The target was a glutaredoxin from Candidatus Marinimicrobia: MKEGLKREQNTKIDVKLFVTNLCPQCVIAIDRIDRIARNNKQIDVEIVNVSNGSAGAQQFEKLTDTPYFLIQEKYVVPGTSSENYILNALKTAGAIV

The starting binder was a 125-residue nanobody, numbered sequentially: QVQLVETGGGLVQAGGSLRLSCAASGRDFSGYSMAWFRQAPGTEREFVALIIFDRLIRYADSVKGRFVISRDNDKNMAYLQMNSLKSEDTAIYYCGATKRLRGGDYEDPGNFDYWGQGTQVTVSS

Predicted starting complex, target first:
Amino acid sequence: MKEGLKREQNTKIDVKLFVTNLCPQCVIAIDRIDRIARNNKQIDVEIVNVSNGSAGAQQFEKLTDTPYFLIQEKYVVPGTSSENYILNALKTAGAIV
Amino acid sequence: QVQLVETGGGLVQAGGSLRLSCAASGRDFSGYSMAWFRQAPGTEREFVALIIFDRLIRYADSVKGRFVISRDNDKNMAYLQMNSLKSEDTAIYYCGATKRLRGGDYEDPGNFDYWGQGTQVTVSS
């Protein structure tokens, strides 16, 4: 095996949760994805603050109203979605069984 | 990138209280989740408390009911209020920062990208 060859051996699921300050719905979304991630170790969640003036607002184009999830850089799910809906979206992305 | 500096450590008698502060410098403090870990000699760094984003809080079982984590985003500060201190709380306390909730495993210090230098807490009986 070549030592320098990095093979993607995991099926880590990239989830970004886009939030803003002073956002009660964002807190609910964080709690839901946190609960899902505790039960699904392959999920890697990044919380991205896109409030005005933040690094996140400069780095990421806003796709829809916050809060929202971006799964595998492709699937957009409203942050107000139920926990079951979020789970089904992750299954559809091929991420969990 | 963020730099972290802990203060507030010291010597205290059992049953006493201390408040640790973590001053953050750098951009985008409010976007980080902040945690406290501790390390006694001869042990691995142990999870103490986490504040996810601005209000979701997790504690290690050993400190629940005695310690309170909080943050002030206007001042770029995180805090750990430690009450009812015990000799087993003696350790170097580190604050850490991350934007990721990897698998929900907050107890793994490998989930944290930035660390302070630590502040010593010594609880005498």
């Amino acid at each position: 095996m070549k030592e320098g060859l990095k093979r993607e051996q995991n099926t880590k699921i990239d989830v970004k949760l886009f939030v803003t300050n002073l956002c009660p719905q964002c807190v609910i979304a964080i709690d839901r994805i946190d609960r899902i991630a505790r039960n699904n170790k392959q999920i890697d969640v990044e919380i991205v603050n896109v409030s005005n003036g933040s690094a996140g607002a400069q780095q990421f184009e806003k796709l829809t109203d916050t809060p929202y999830f971006l799964i595998q850089e492709k699937y957009v799910v409203p942050g107000t979605s139920s926990e079951n809906y979020i789970l089904n979206a992750l299954k559809t992305a091929g991420a969990i069984v | 990138q963020v730099q972290l500096v802990e203060t507030g450590g010291g010597l205290v008698q059992a049953g006493g209280s201390l408040r640790l502060s973590c001053a953050a410098s750098g951009r985008d403090f409010s976007g980080y989740s902040m945690a406290w870990f501790r390390q006694a000699p001869g042990t691995e760094r142990e999870f103490v408390a986490l504040i996810i984003f601005d209000r979701l809080i997790r504690y290690a079982d050993s400190v629940k009911g005695r310690f309170v984590i909080s943050r002030d985003n206007d001042k770029n500060m995180a805090y750990l209020q430690m009450n009812s201190l015990k000799s087993e709380d003696t350790a170097i306390y580190y604050c850490g920062a991350t934007k990721r909730l990897r698998g929900g495993d907050y107890e793994d210090p490998g989930n944290f990208d930035y660390w302070g230098q630590g502040t010593q807490v010594t609880v005498s009986s």

The site spanned a target helix bearing Val27, Ile30, Asp31 and Asp34, and a stretch from Ile43 to Asn49 that was largely strand. The nanobody's CDR3 loop paired backbone to backbone with that stretch, CDR2 covered the helix and target Val19, and CDR1 reached target Asn49, Ala55 and Gln58.

All structures and effects on binding described here were computed, and none was measured. Each mutant was made from, and compared with, the best design so far, called the parent. Swaps always refer to binder residues.

## Mutant 1

With threonine in place of Asp28 and phenylalanine in place of Gly104, predicted affinity was lower. Asp28 in CDR1 had rested on target Ala55, while Gly104 in CDR3 grazed target Ala37, Arg38 and Lys41. The mutant could not be placed reliably, leaving the cause open.

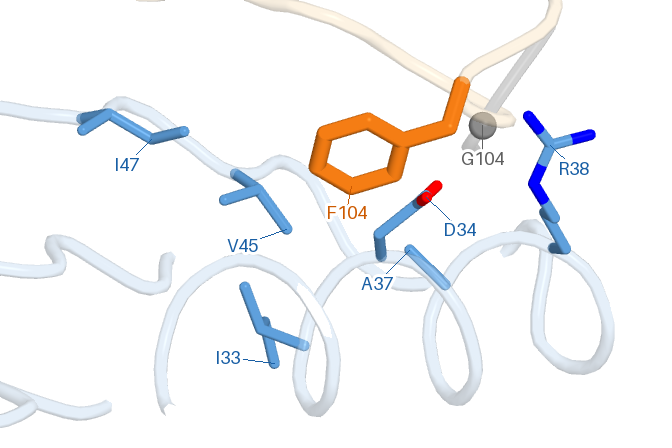
Phenylalanine in place of Gly104 near target Asp34, Ala37 and Arg38, with the old residue gray, the new orange and the target blue. Only one of the repeated predictions is pictured each time, with dashes for its possible hydrogen bonds; the text counts only contacts that most of the models share.

## Mutant 2

Phenylalanine in place of both Arg58 and Arg100, with arginine in place of Leu101, greatly reduced predicted binding. Arg58 had formed salt bridges with target Asp31 and Asp34, and Arg100 with target Asp44 and Glu46. No dependable pose emerged, but stripping the positive partners from two acidic patches was a plausible cause.

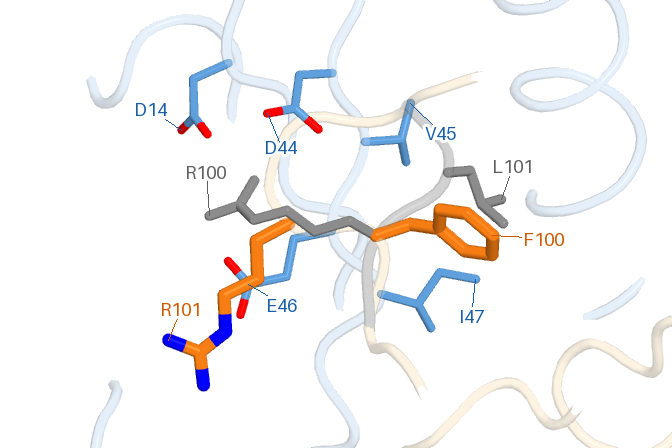
Phenylalanine at 100 and arginine at 101, laid onto the parent's pose beside target Asp44, Glu46 and Ile47.

## Mutant 3

Histidine in place of Gly31, tryptophan in place of Phe53 and valine in place of Lys99 came out behind in the prediction. Phe53 in CDR2 had lain against target Val19, Ile30 and Asn49. A larger ring may have fitted poorly there, although the mutant's pose was too uncertain to tell.

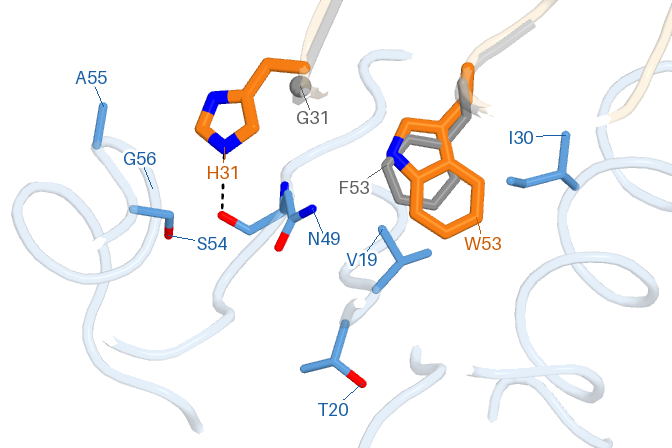
Tryptophan at 53 and histidine at 31 near target Val19, Ile30 and Asn49.

## Mutant 4

Isoleucine in place of Lys99, histidine in place of Arg100 and tyrosine in place of Gly103 were predicted to destabilize the complex severely. Lys99 and Gly103 had made backbone hydrogen bonds with target Ile47 and Ile43. The new arrangement was unresolved, but mostly neutral histidine would replace Arg100's salt bridges poorly.

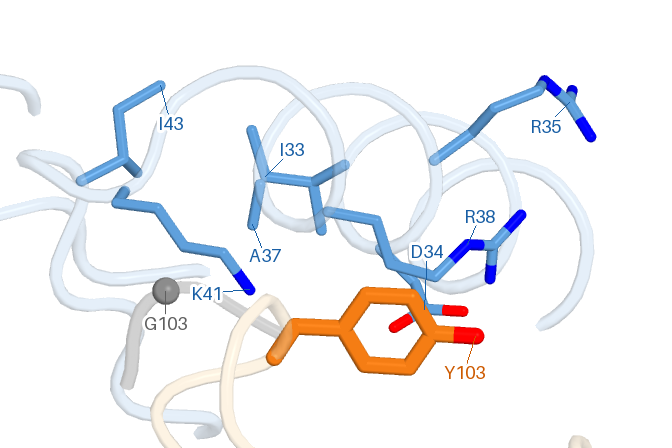
Tyrosine at 103, laid onto the parent's pose near target Asp34, Ala37 and Arg38.

## Mutant 5

For serine in place of Asp28, alanine in place of Ile52 and lysine in place of Leu56, predicted affinity was much lower. Leu56 had covered Val27, Ile30 and Asp31 on the target helix, with Ile52 at the fringe. Losing nonpolar bulk over this partly hydrophobic face may have hurt, though no trustworthy pose confirmed it.

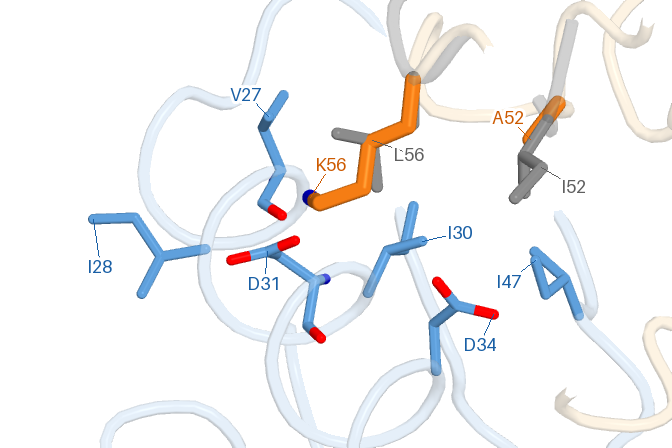
Lysine at 56 and alanine at 52, laid onto the parent's pose near target Val27, Ile30 and Asp31.

## Mutant 6

Asparagine in place of Arg58 and arginine in place of Leu101 left predicted binding essentially unchanged, and the parent was kept. Position 58 lost its salt bridges, but also its unfavorable proximity to target Arg38. Arg101 kept the backbone bond to target Val45 and paired with target Asp34, itself approaching Arg38. Binder Gly104 and Asp105 gained bonds to target Ala37 and Arg38, so gains and losses apparently cancelled.

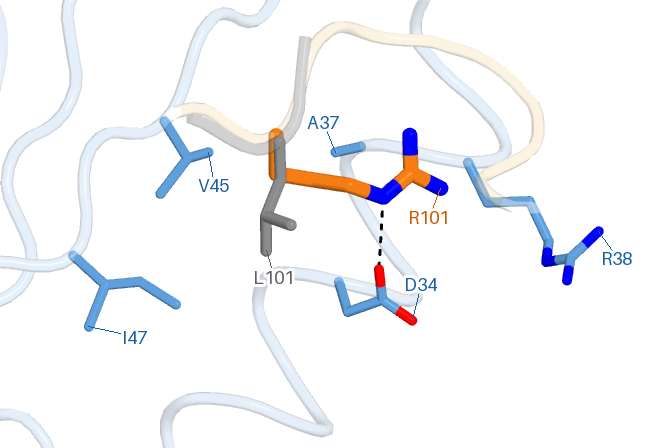
Arginine in place of Leu101 among target Asp34, Ala37 and Arg38.

## Mutant 7

Tryptophan in place of Arg55, tyrosine in place of Gly103 and glutamine in place of Asp105 came out about level in the prediction, so the parent stayed. Trp55 reached target Ile30 as well as Val27, and Tyr103 hydrogen-bonded to target Asp34. The pose shifted, moving the backbone partner of residue 103 from target Ile43 to Val45. Lost CDR1 contacts with target Asn49 and Ala55 may have offset the new packing.

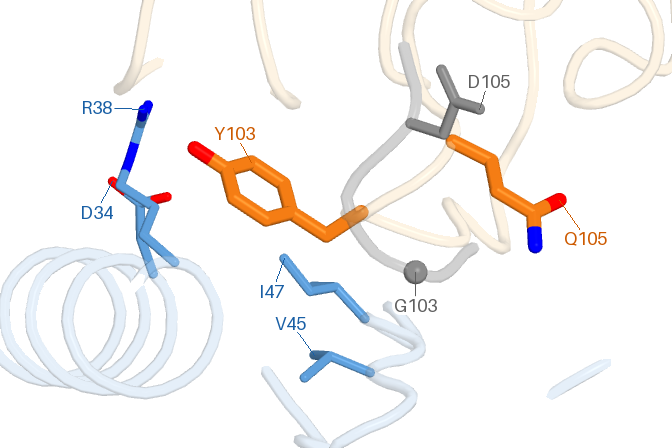
Tyrosine at 103 and glutamine at 105 near target Asp34, Val45 and Ile47, with the parent laid onto the new pose.

## Mutant 8

Serine in place of Asp28, tryptophan in place of Asp54 and tyrosine in place of Leu101 reduced predicted binding. Leu101 had sat against target Ile47, where a rigid ring might fit less well, and Asp54 had only brushed target Val27. Without a credible pose, the effects could not be separated.

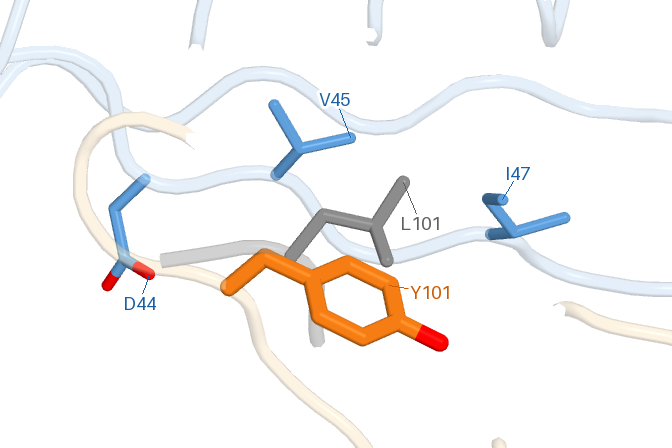
Tyrosine in place of Leu101 beside target Asp44, Val45 and Ile47.

## Mutant 9

The mutant with asparagine in place of Asp54, tyrosine in place of Arg100 and serine in place of Gly104 fell far behind in the prediction. Its position on the target was uncertain. Of the replaced residues, only Arg100 had made substantial contacts, and tyrosine could not reproduce its charge pairing.

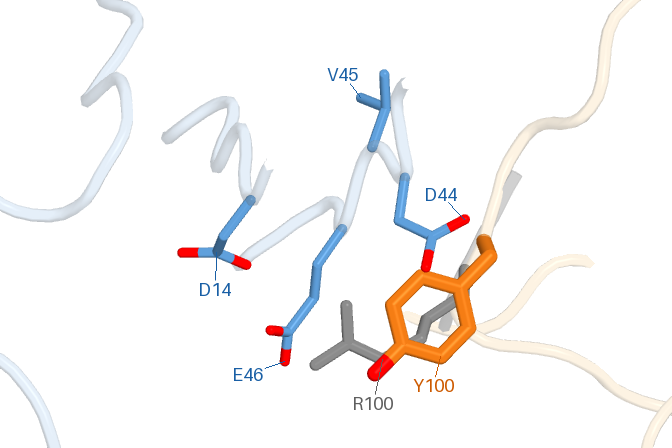
Tyrosine in place of Arg100 near target Asp44 and Glu46.

## Mutant 10

Glutamate in place of Asp54, leucine in place of Arg55 and isoleucine in place of Leu101 improved predicted binding, and this mutant became the parent. In a shifted pose, Leu55 lay against target Val19, Asn21 and Cys23, a largely nonpolar patch that probably suited leucine better than arginine. Ile101 retained the contacts with target Val45 and Ile47 and added Asp34, while Glu54 only grazed target Asn21. Binder Asp105 gained a salt bridge with target Arg38, although Ser30, Phe53 and Leu56 each lost a contact.

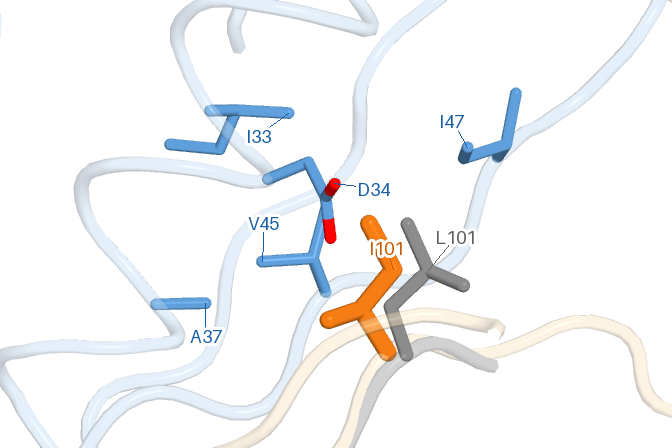
Isoleucine in place of Leu101 among target Asp34, Val45 and Ile47.

## Mutant 11

Predicted affinity was lower with isoleucine in place of both Asp28 and Leu55 and methionine in place of Arg100. Ile28 still touched target Ala55, but Ile55 kept only target Val19, perhaps because it branches closer to the backbone. Met100 lay against target Glu46 with neither of arginine's salt bridges. Either loss could have contributed.

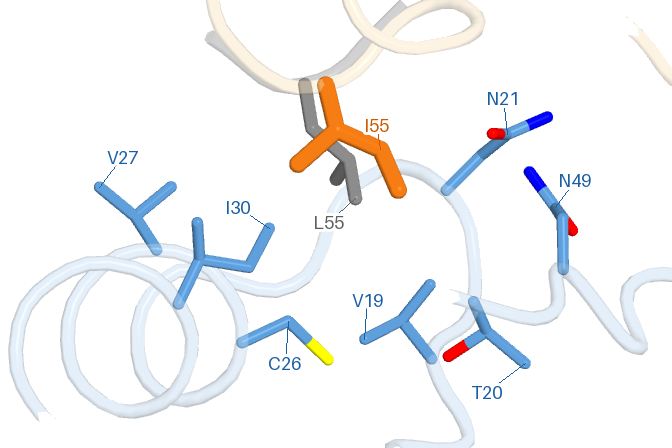
Isoleucine in place of Leu55 near target Val19, Asn21 and Val27.

## Mutant 12

Phenylalanine in place of both Leu55 and Lys99, with tryptophan in place of Ile101, was predicted to destabilize the complex strongly. Lys99 and Ile101 had bonded to the backbone of target Ile47 and Val45. Two rings might have disturbed that pairing, but the modelling gave no reliable pose.

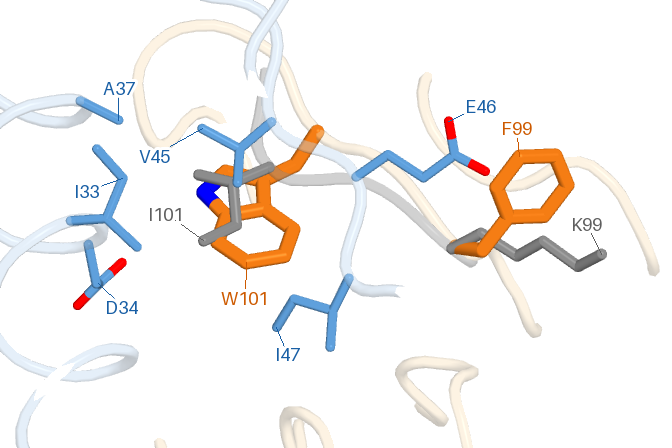
Tryptophan at 101 and phenylalanine at 99 near target Val45, Glu46 and Ile47.

## Mutant 13

Tyrosine in place of Glu54, aspartate in place of Arg102 and phenylalanine in place of Gly103 sharply reduced predicted binding. Gly103 had bonded through its backbone to target Lys41 and Ile43, and Arg102 had skirted target Asp44, which could repel an aspartate. The pose was uncertain, so this remained conjecture.

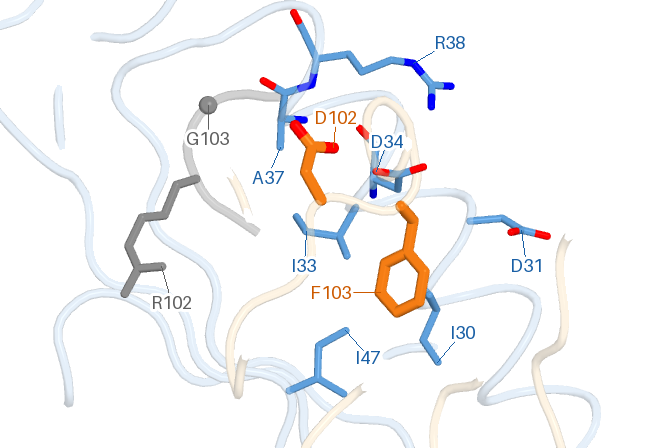
Phenylalanine at 103 and aspartate at 102, laid onto the parent's pose near target Asp34, Ala37 and Arg38.

## Mutant 14

Histidine in place of Lys99 and glutamine in place of both Gly103 and Gly104 came out behind in the prediction. The glutamines hydrogen-bonded to target Asp34 and Asp44, and His99 to target Gln59, but the binder moved. Residue 99 lost its backbone bond to target Ile47, Ile52 left target Ile30, and Arg58 parted from target Asp31. The new bonds apparently did not compensate.

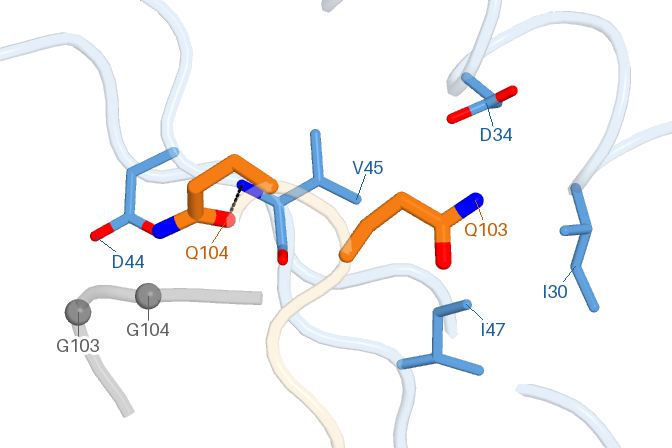
Glutamines at 103 and 104 near target Asp34, Asp44 and Val45, with the parent laid onto the new pose.

## Mutant 15

With asparagine in place of Leu55, phenylalanine in place of Ile101 and glutamate in place of Gly104, predicted affinity was far lower. No convincing pose was found. Polar asparagine would probably cover target Val19 and Cys23 poorly, though either CDR3 swap could also have been responsible.

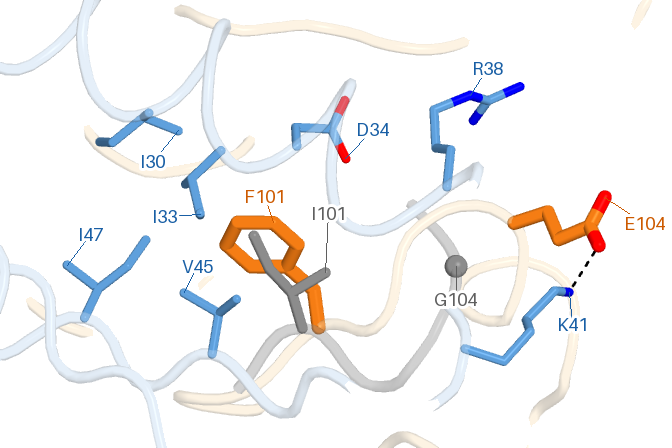
Phenylalanine at 101 and glutamate at 104 near target Asp34, Arg38 and Ile47.

## Mutant 16

Glycine in place of Glu54 and leucine in place of both Gly104 and Tyr106 greatly reduced predicted binding. Positions 54 and 104 remained marginal contacts. Residue 106 exchanged packing on target Ile47 for packing and a backbone hydrogen bond with target Asp34, and binder Asp105 lost its salt bridge to target Arg38. These modest changes did not explain so large a drop.

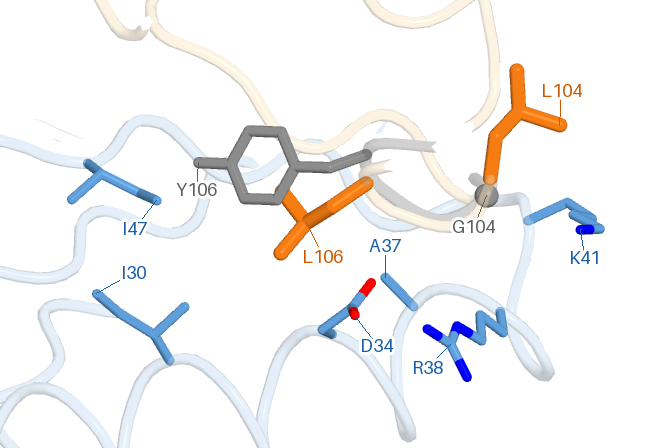
Leucines at 104 and 106 near target Asp34, Arg38 and Ile47.

## Mutant 17

Serine in place of Gly31, leucine in place of Ser33 and leucine in place of Tyr106 were predicted to stabilize the complex, and all were carried forward. Ser31 and Leu33 came within reach of target Ser54 and Ile47, and the backbone of binder Ser30 bonded to target Asn52. Leu106 again engaged target Asp34, which binder Ile101 released. Leu106 was therefore tolerated, suggesting that the previous mutant had suffered from its swaps at 54 or 104.

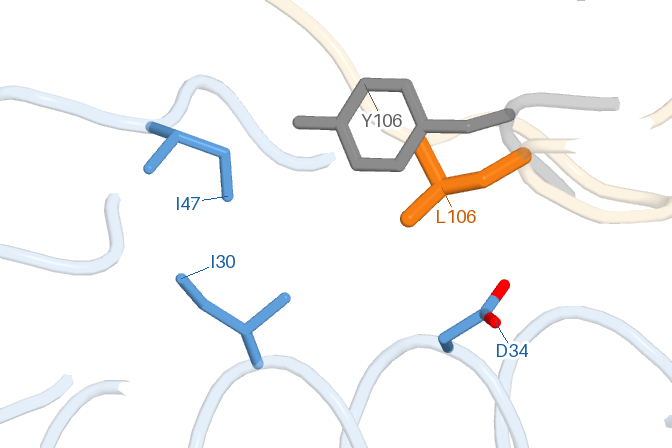
Leucine in place of Tyr106 near target Ile30, Asp34 and Ile47.

## Mutant 18

Predicted affinity was higher with glycine in place of Asp105 and tyrosine in place of Glu107, giving a new parent. Both new residues only skimmed the target helix, and the salt bridges from Asp105 to target Arg38 and from Arg58 to target Asp34 disappeared. However, Arg58 no longer crowded target Arg38, and binder Glu54 gained backbone hydrogen bonds to target Asn21 and Leu22. Removing two negative charges near target Asp34 may also have helped.

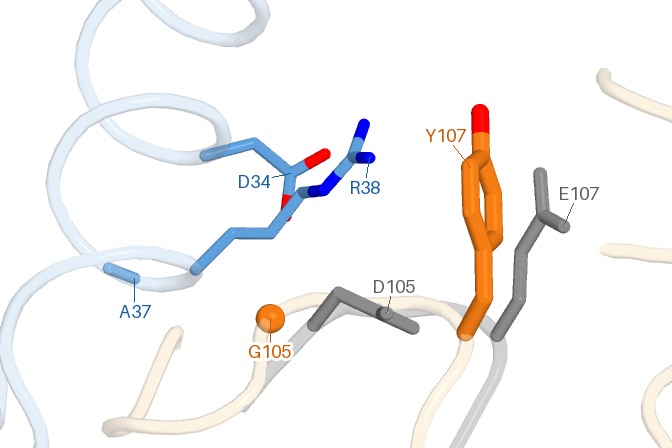
Glycine at 105 and tyrosine at 107 near target Asp34, Ala37 and Arg38.

## Mutant 19

Asparagine in place of Phe53 and aspartate in place of Gly104 reduced predicted binding. Asn53 gave up the ring's packing on target Val19, Ile47 and Asn49, and neighboring Glu54 lost its bonds. Asp104 traded a backbone bond with target Ala37 for a salt bridge with target Lys41. That pair and new CDR1 bonds to target Asn52 seemingly could not cover the losses.

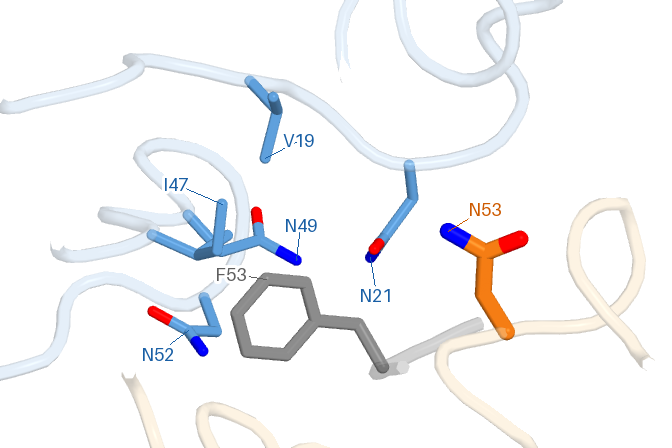
Asparagine in place of Phe53 near target Val19, Ile47 and Asn49.

## What the target favored

Mutant 18, which accumulated the swaps of mutants 10 and 17, was the best design, with a confidently modelled interface and much higher predicted affinity than the start: QVQLVETGGGLVQAGGSLRLSCAASGRDFSSYLMAWFRQAPGTEREFVALIIFELLIRYADSVKGRFVISRDNDKNMAYLQMNSLKSEDTAIYYCGATKRIRGGGLYDPGNFDYWGQGTQVTVSS

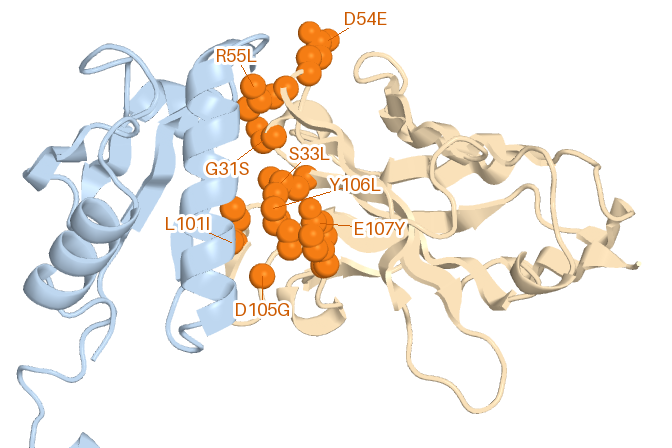
The final complex, with the target pale blue, the binder pale orange and side chains that differ from the start as orange spheres.

Because swaps were always combined, individual preferences remained inferences. The predictions favored a CDR3 whose residues 99, 101 and 103 paired with the backbone of target Ile47, Val45 and Ile43. Along that edge they favored arginine at 100 for target Asp44 and Glu46, isoleucine at 101, and glycine at 103 and 104. Leucine at 106 suited target Asp34, while the salt bridge to target Arg38 was dispensable.

In CDR2, the predictions favored hydrophobic Ile52, Phe53, Leu55 and Leu56 over the target surface formed by Val19, Cys23, Cys26, Val27 and Ile30. Polar contacts bordered this patch, with Arg58 meeting target Asp31, the Glu54 backbone meeting target Asn21 and Leu22, and CDR1 serines 30 and 31 meeting target Asn52 and Ser54.

The changes to avoid were those seen only in mutants with reduced predicted binding: a neutral residue at 100, an aromatic ring at 101, a polar residue at 53, 55 or 56, and any tested replacement of Asp28, Lys99 or Gly104.